# Side-chain swaps in a nanobody designed against serine acetyltransferase

The target was serine acetyltransferase from *Enterococcus faecium*.

Target sequence: MINDMEVTKLMALRNRYALNIVDNCTRKIAKILGCCIGKGAQIGNSVEFVHNSVGTVIHSDTILEDGVKVYQNVTCG

Starting nanobody, numbered sequentially: QVQLQESGGGSVQAGGSLRLSCVASGSISSILGMDWYRQAPGKQRELVAGIFSFGLIVYGDFVKGRFTISRDNAKNTVYLQMDSLKPEDTAVYYCAALAVEYYYDFKDYWGHGTQVTVSS

All structures, and every gain, loss or tie described here, were computed rather than measured.

## Trial 1: S53L

The S53L variant's predicted grip on the target was looser than that of the starting design, which remained the current lead. S53, in the binder's CDR2, had no steady contact, whereas leucine lay against target K9 and L13. Meanwhile, binder L32 lost target L13 and binder F52 lost target V22, so the added bulk may have unsettled its neighbors.

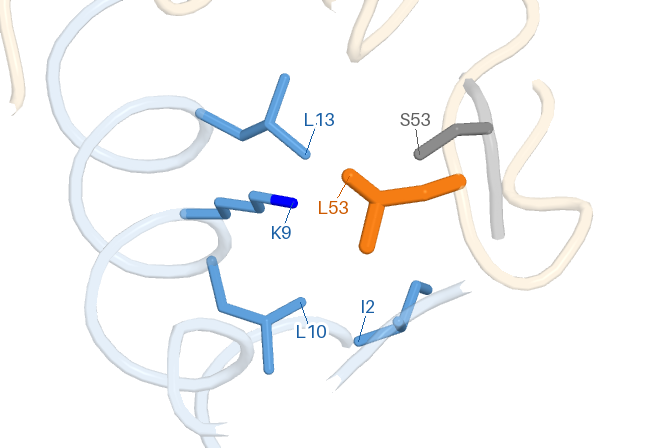
S53L near target K9, L10 and L13, with the old side chain in gray, the new in orange and target residues in blue. Dashes in these pictures mark polar contacts in a single prediction; the text follows the consensus of the predictions, so the two can differ.

## Trial 2: L32W and F54I

With L32W and F54I, computed association was strongly disfavored relative to the current lead. L32 in CDR1 had touched target K9 and L13, while F54 in CDR2 had covered a largely hydrophobic patch of target M5, L10, L13, C25, T26 and I29. The variant could not be placed reliably, leaving open whether the bulky tryptophan, the missing phenyl ring or both were responsible.

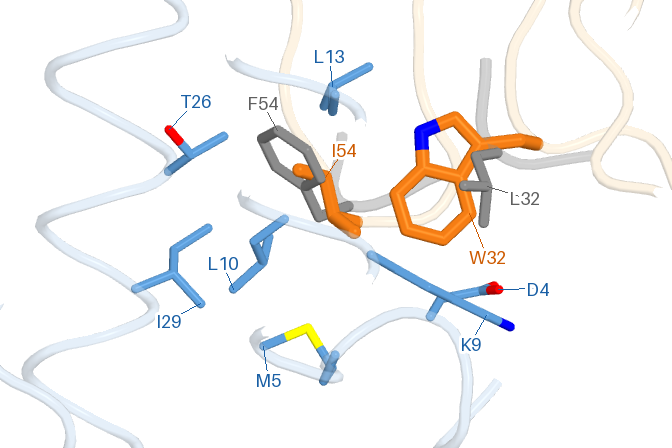
L32W and F54I with target K9, L10, L13, T26 and I29.

## Trial 3: L98Q and Y104V

In silico, affinity declined sharply with the CDR3 swaps L98Q and Y104V. Glutamine at 98 kept leucine's contact with target R16 but lost L13. Y104 had hydrogen-bonded to target E6 and rested on E6, T8 and E48, whereas valine met only S46. Either loss could have mattered.

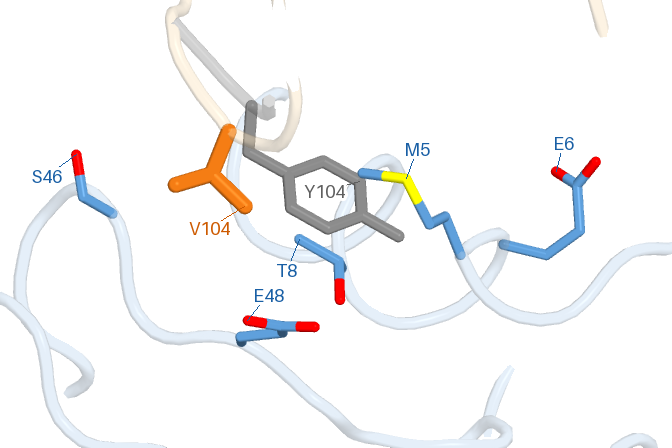
Y104V with target E6, T8, S46 and E48.

## Trial 4: D35Y

D35Y appeared to impair predicted binding severely. D35, in CDR1, had sat against target Y17 and hydrogen-bonded to it. No trustworthy binding mode emerged for the variant, but a large, uncharged ring plausibly suited this polar spot less than a compact carboxylate.

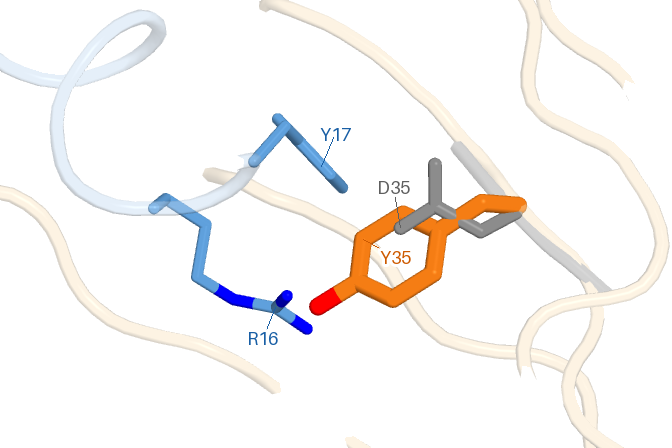
D35Y, laid onto the earlier design's pose, with target R16 and Y17.

## Trial 5: F52D

The F52D variant was predicted to bind far less avidly than the current lead. The ring of CDR2 residue F52 had lain against target Y17 and V22. The variant's placement was uncertain, though burying a charge against these side chains would probably be costly.

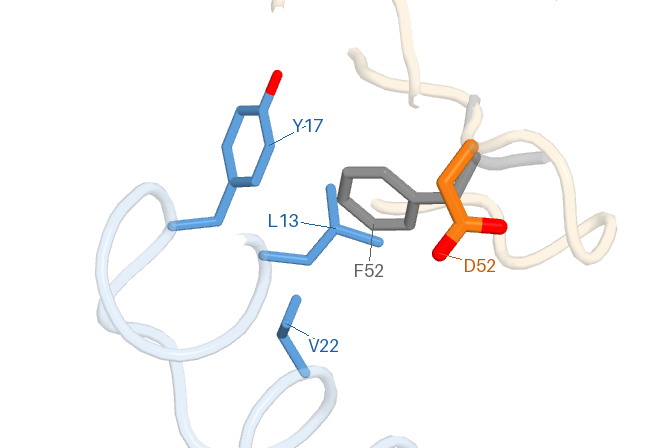
F52D, superimposed on the earlier design's pose, with target L13, Y17 and V22.

## Trial 6: V58M

In the V58M variant, modelled recognition of the target was poorer than in the current lead. Valine at this CDR2 position had touched target L19; methionine met Y17 instead, and binder F54 lost target T26. The short, branched side chain apparently fitted better than the long, flexible one.

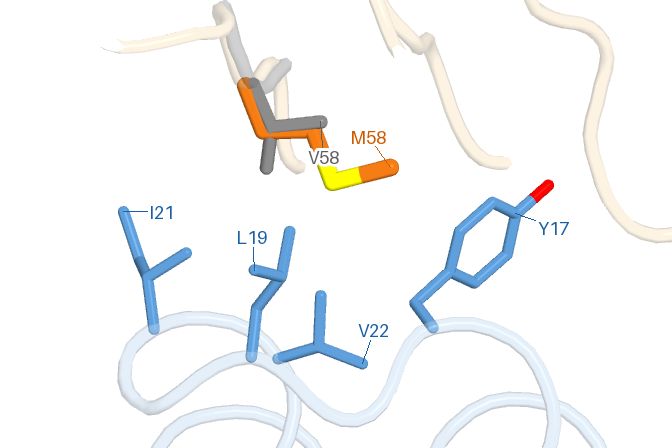
V58M with target Y17, L19, I21 and V22.

## Trial 7: F52I

The F52I variant's predicted grip was tighter than before, and it became the current lead. Isoleucine kept the contacts with target Y17 and V22 and added L13. A branched aliphatic side chain may have nestled among these helical residues more readily than a flat ring, while staying hydrophobic.

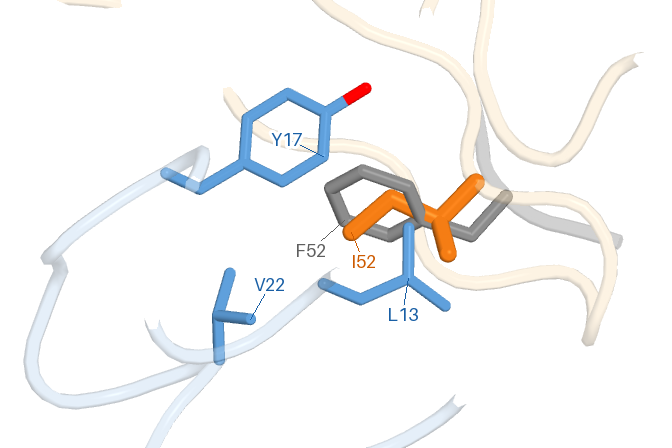
F52I with target L13, Y17 and V22.

## Trial 8: Y103G

For the binder carrying Y103G, computed association was on par with the current lead, and the swap was not kept. Y103, in CDR3, had hydrogen-bonded to target E48, whereas glycine made no lasting contact. That bond evidently contributed little, perhaps because water could satisfy the glutamate equally well.

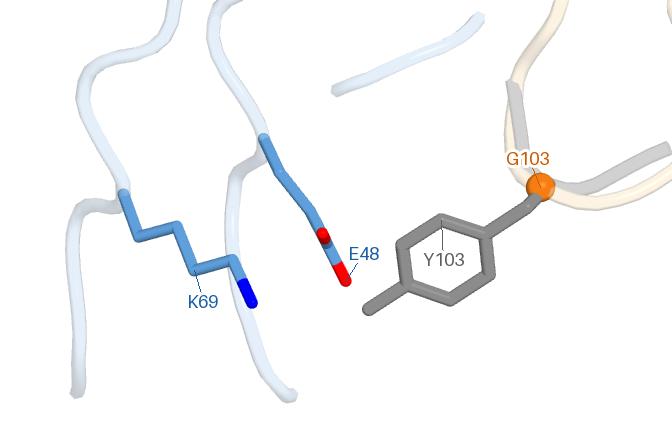
Y103G with target E48 and K69.

## Trial 9: L32A and F106Y

In silico, affinity declined with L32A and F106Y. Alanine still touched target K9 and L13, and tyrosine, in CDR3, kept phenylalanine's contacts with target T8, K9 and A12. Nearby, binder Y103 and Y104 lost their hydrogen bonds to target E48 and E6, respectively. A shift in CDR3 or thinner packing at 32 may have been the cause.

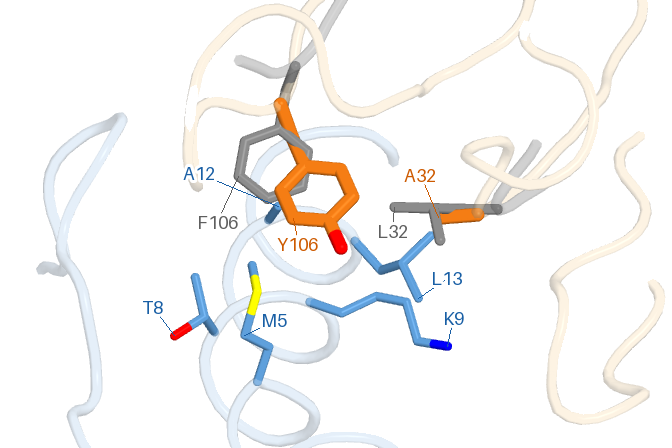
L32A and F106Y with target T8, K9, A12 and L13.

## Trial 10: D35L and D108Y

D35L with D108Y appeared to impair modelled binding greatly. In the current lead, both D35 and the CDR3 residue D108 formed salt bridges with target R16, and D35 also hydrogen-bonded to target Y17. The variant had no dependable pose, but removing both carboxylates presumably left the arginine without a countercharge.

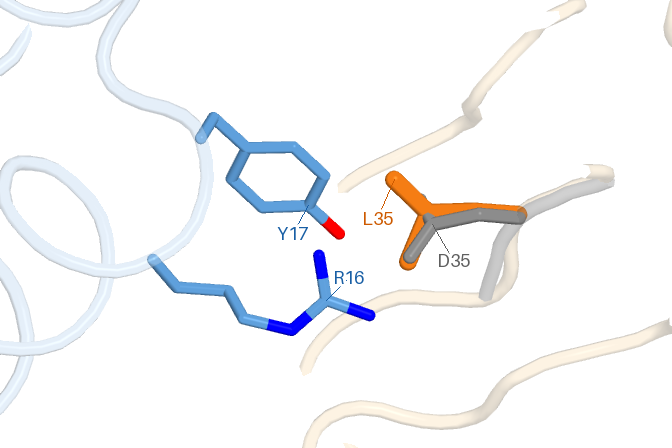
D35L, laid onto the earlier design's pose, with target R16 and Y17.

## Trial 11: F106M

The F106M variant was expected to bind less avidly than the current lead. Methionine retained target K9 and A12 but lost T8, and the hydrogen bonds from binder Y103 and Y104 again disappeared. A rigid ring may have supported this stretch of CDR3 better than a flexible chain.

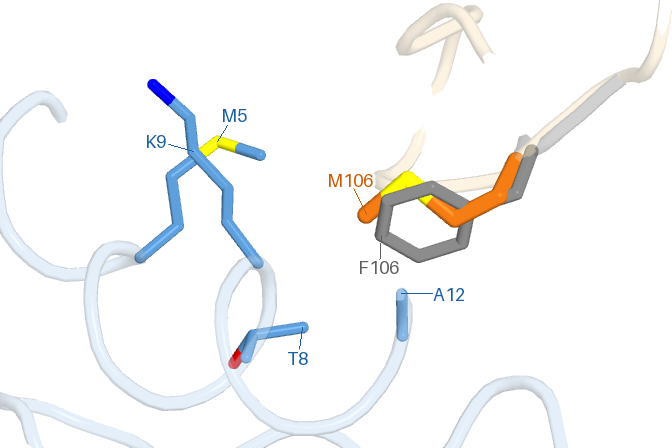
F106M with target T8, K9 and A12.

## Trial 12: I52L and L98F

With I52L and L98F, predicted recognition improved, and this variant became the current lead. Leucine at 52 touched the same target residues as isoleucine: L13, Y17 and V22. Phenylalanine at 98 kept target L13 and R16 and also reached A12, although binder Y104 no longer rested against target E6. Broader coverage of the helix by the ring was a plausible explanation, but neither swap was tested alone.

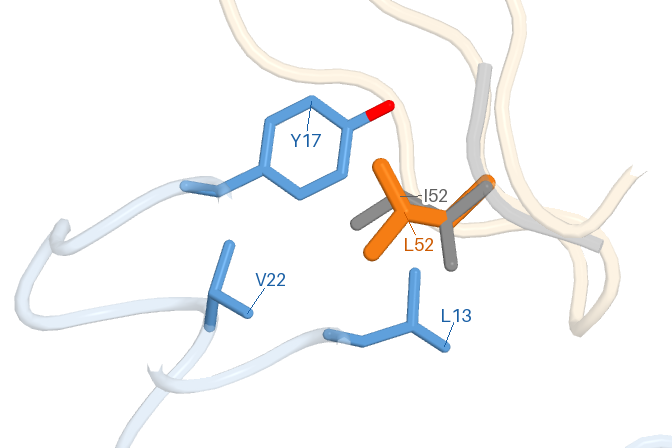
I52L with target L13, Y17 and V22.

## Trial 13: F106Y

The F106Y variant's computed grip was about as tight as before, and the current lead stood. Tyrosine kept target A12 but lost T8 and K9, so the contacts did not explain the tie. This tolerance hinted that L32A had caused the decline in trial 9, though the background had since changed.

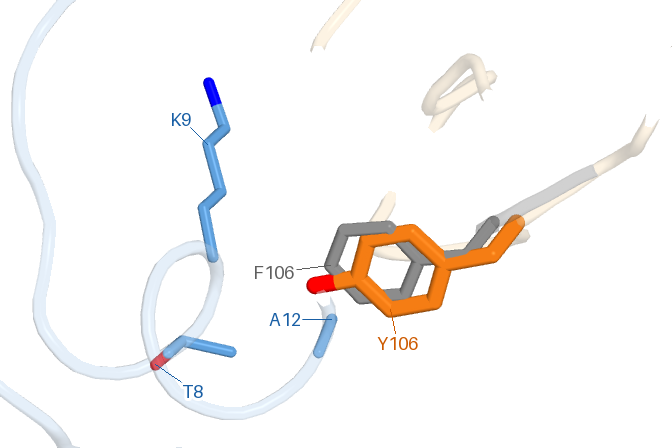
F106Y with target T8, K9 and A12.

## Trial 14: L52E

For the binder carrying L52E, modelled association was heavily disfavored. Glutamate kept target Y17 but lost L13 and V22, and binder F54 lost target C25. As with aspartate in trial 5, a carboxylate seemed ill suited to this hydrophobic site.

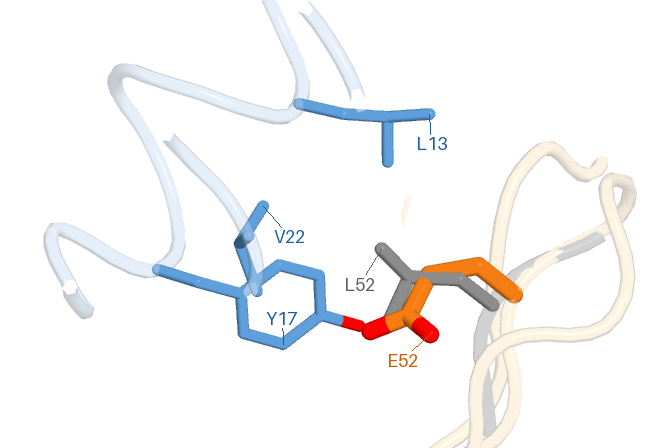
L52E with target L13, Y17 and V22.

## Trial 15: L32V and F54G

In silico, affinity fell steeply with L32V and F54G. Valine preserved the contacts with target K9 and L13. Glycine gave up phenylalanine's hold on target L10, L13, C25, T26 and I29 and merely grazed M1. Uncovering that patch was the likelier cause, although the paired swaps could not be separated.

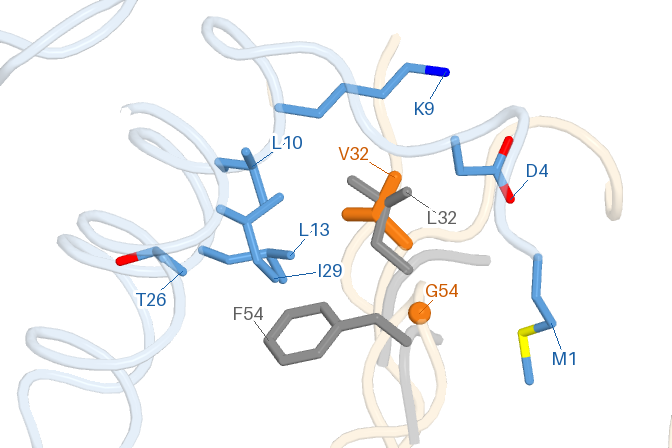
L32V and F54G with target M1, K9, L10, L13, T26 and I29.

## Trial 16: Y103R

Y103R appeared to have little effect on predicted binding and was not carried forward. The hydrogen bond to target E48 was lost, and arginine came close to the similarly charged target K69. Together with trial 8, this suggested that position 103 was permissive.

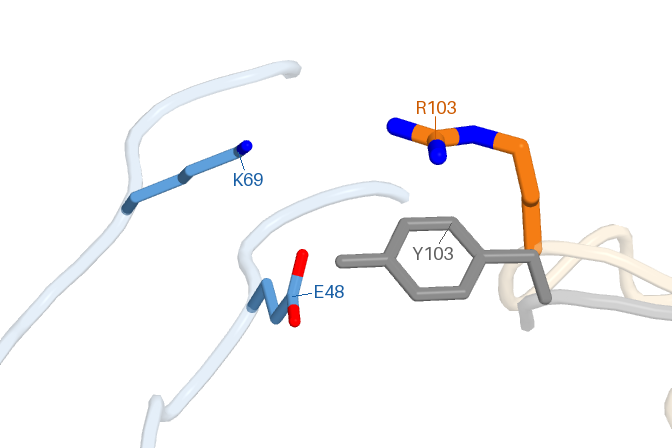
Y103R with target E48 and K69.

## Trial 17: V100Q and F106A

The variant with V100Q and F106A was predicted to bind less avidly than the current lead. In CDR3, V100 had only brushed target K9, and glutamine made similarly faint contact with M5, T8 and K9. Alanine at 106 lost target T8 and K9 and scarcely reached A12. Binder D105 gained a hydrogen bond to target S46, but Y103 and Y104 lost theirs. The pattern resembled trial 11 and pointed tentatively to the missing ring.

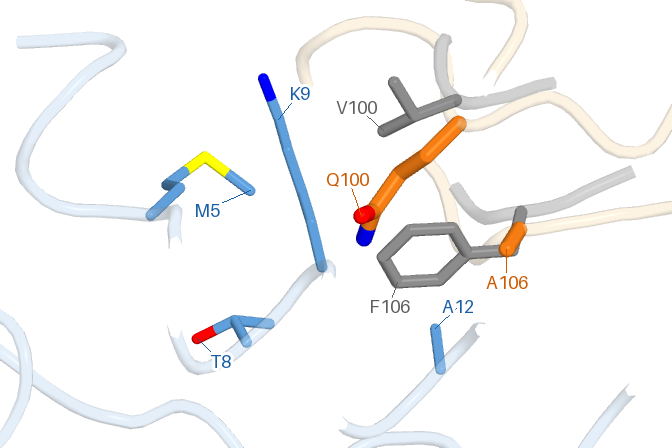
V100Q and F106A with target M5, T8, K9 and A12.

## Trial 18: F98M

In the F98M variant, computed recognition was poorer than in the current lead. Methionine kept target A12 and R16 but lost L13, as glutamine had in trial 3. Reaching L13 therefore seemed an important part of this position's role.

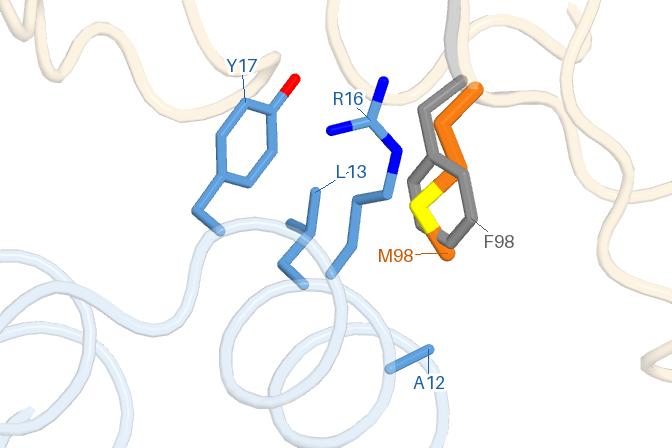
F98M with target A12, L13, R16 and Y17.

## The final design and the target's preferences

The best design came from trial 12. It differed from the start by F52L and L98F and was predicted to bind far better, with a confidently modelled interface.

Final sequence: QVQLQESGGGSVQAGGSLRLSCVASGSISSILGMDWYRQAPGKQRELVAGILSFGLIVYGDFVKGRFTISRDNAKNTVYLQMDSLKPEDTAVYYCAAFAVEYYYDFKDYWGHGTQVTVSS

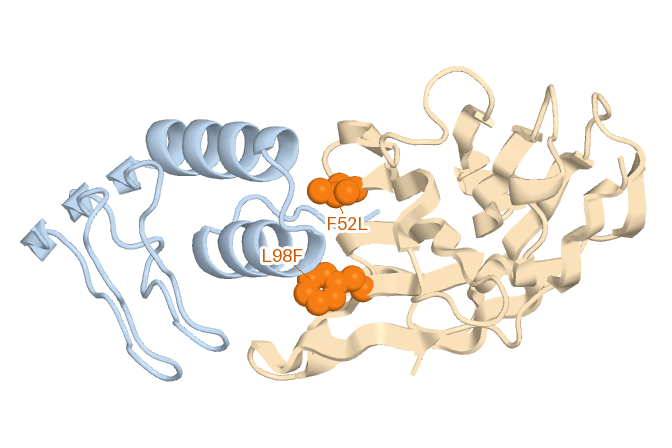
The final complex, with the target in pale blue, the binder in pale orange and the side chains that differ from the start as orange spheres.

The predictions favored hydrophobic coverage of the target's helices. Binder position 52 preferred leucine or isoleucine against target L13, Y17 and V22, and phenylalanine at 98 spanned target A12, L13 and R16. Position 106 favored an aromatic ring near target A12, and position 58 favored valine over methionine beside target L19. Binder L32, F54 and Y104 appeared worth keeping, although each was changed only in paired swaps; binder L56, on target I21, V22 and C25, went untested.

The favored designs also paired target R16 with binder D35, D108 and framework Y37, with D35 additionally hydrogen-bonding to target Y17. Position 103 tolerated both glycine and arginine. The predictions argued against an acidic residue at 52, leucine at 53, methionine at 98 or 106, and bulky, uncharged replacements for D35.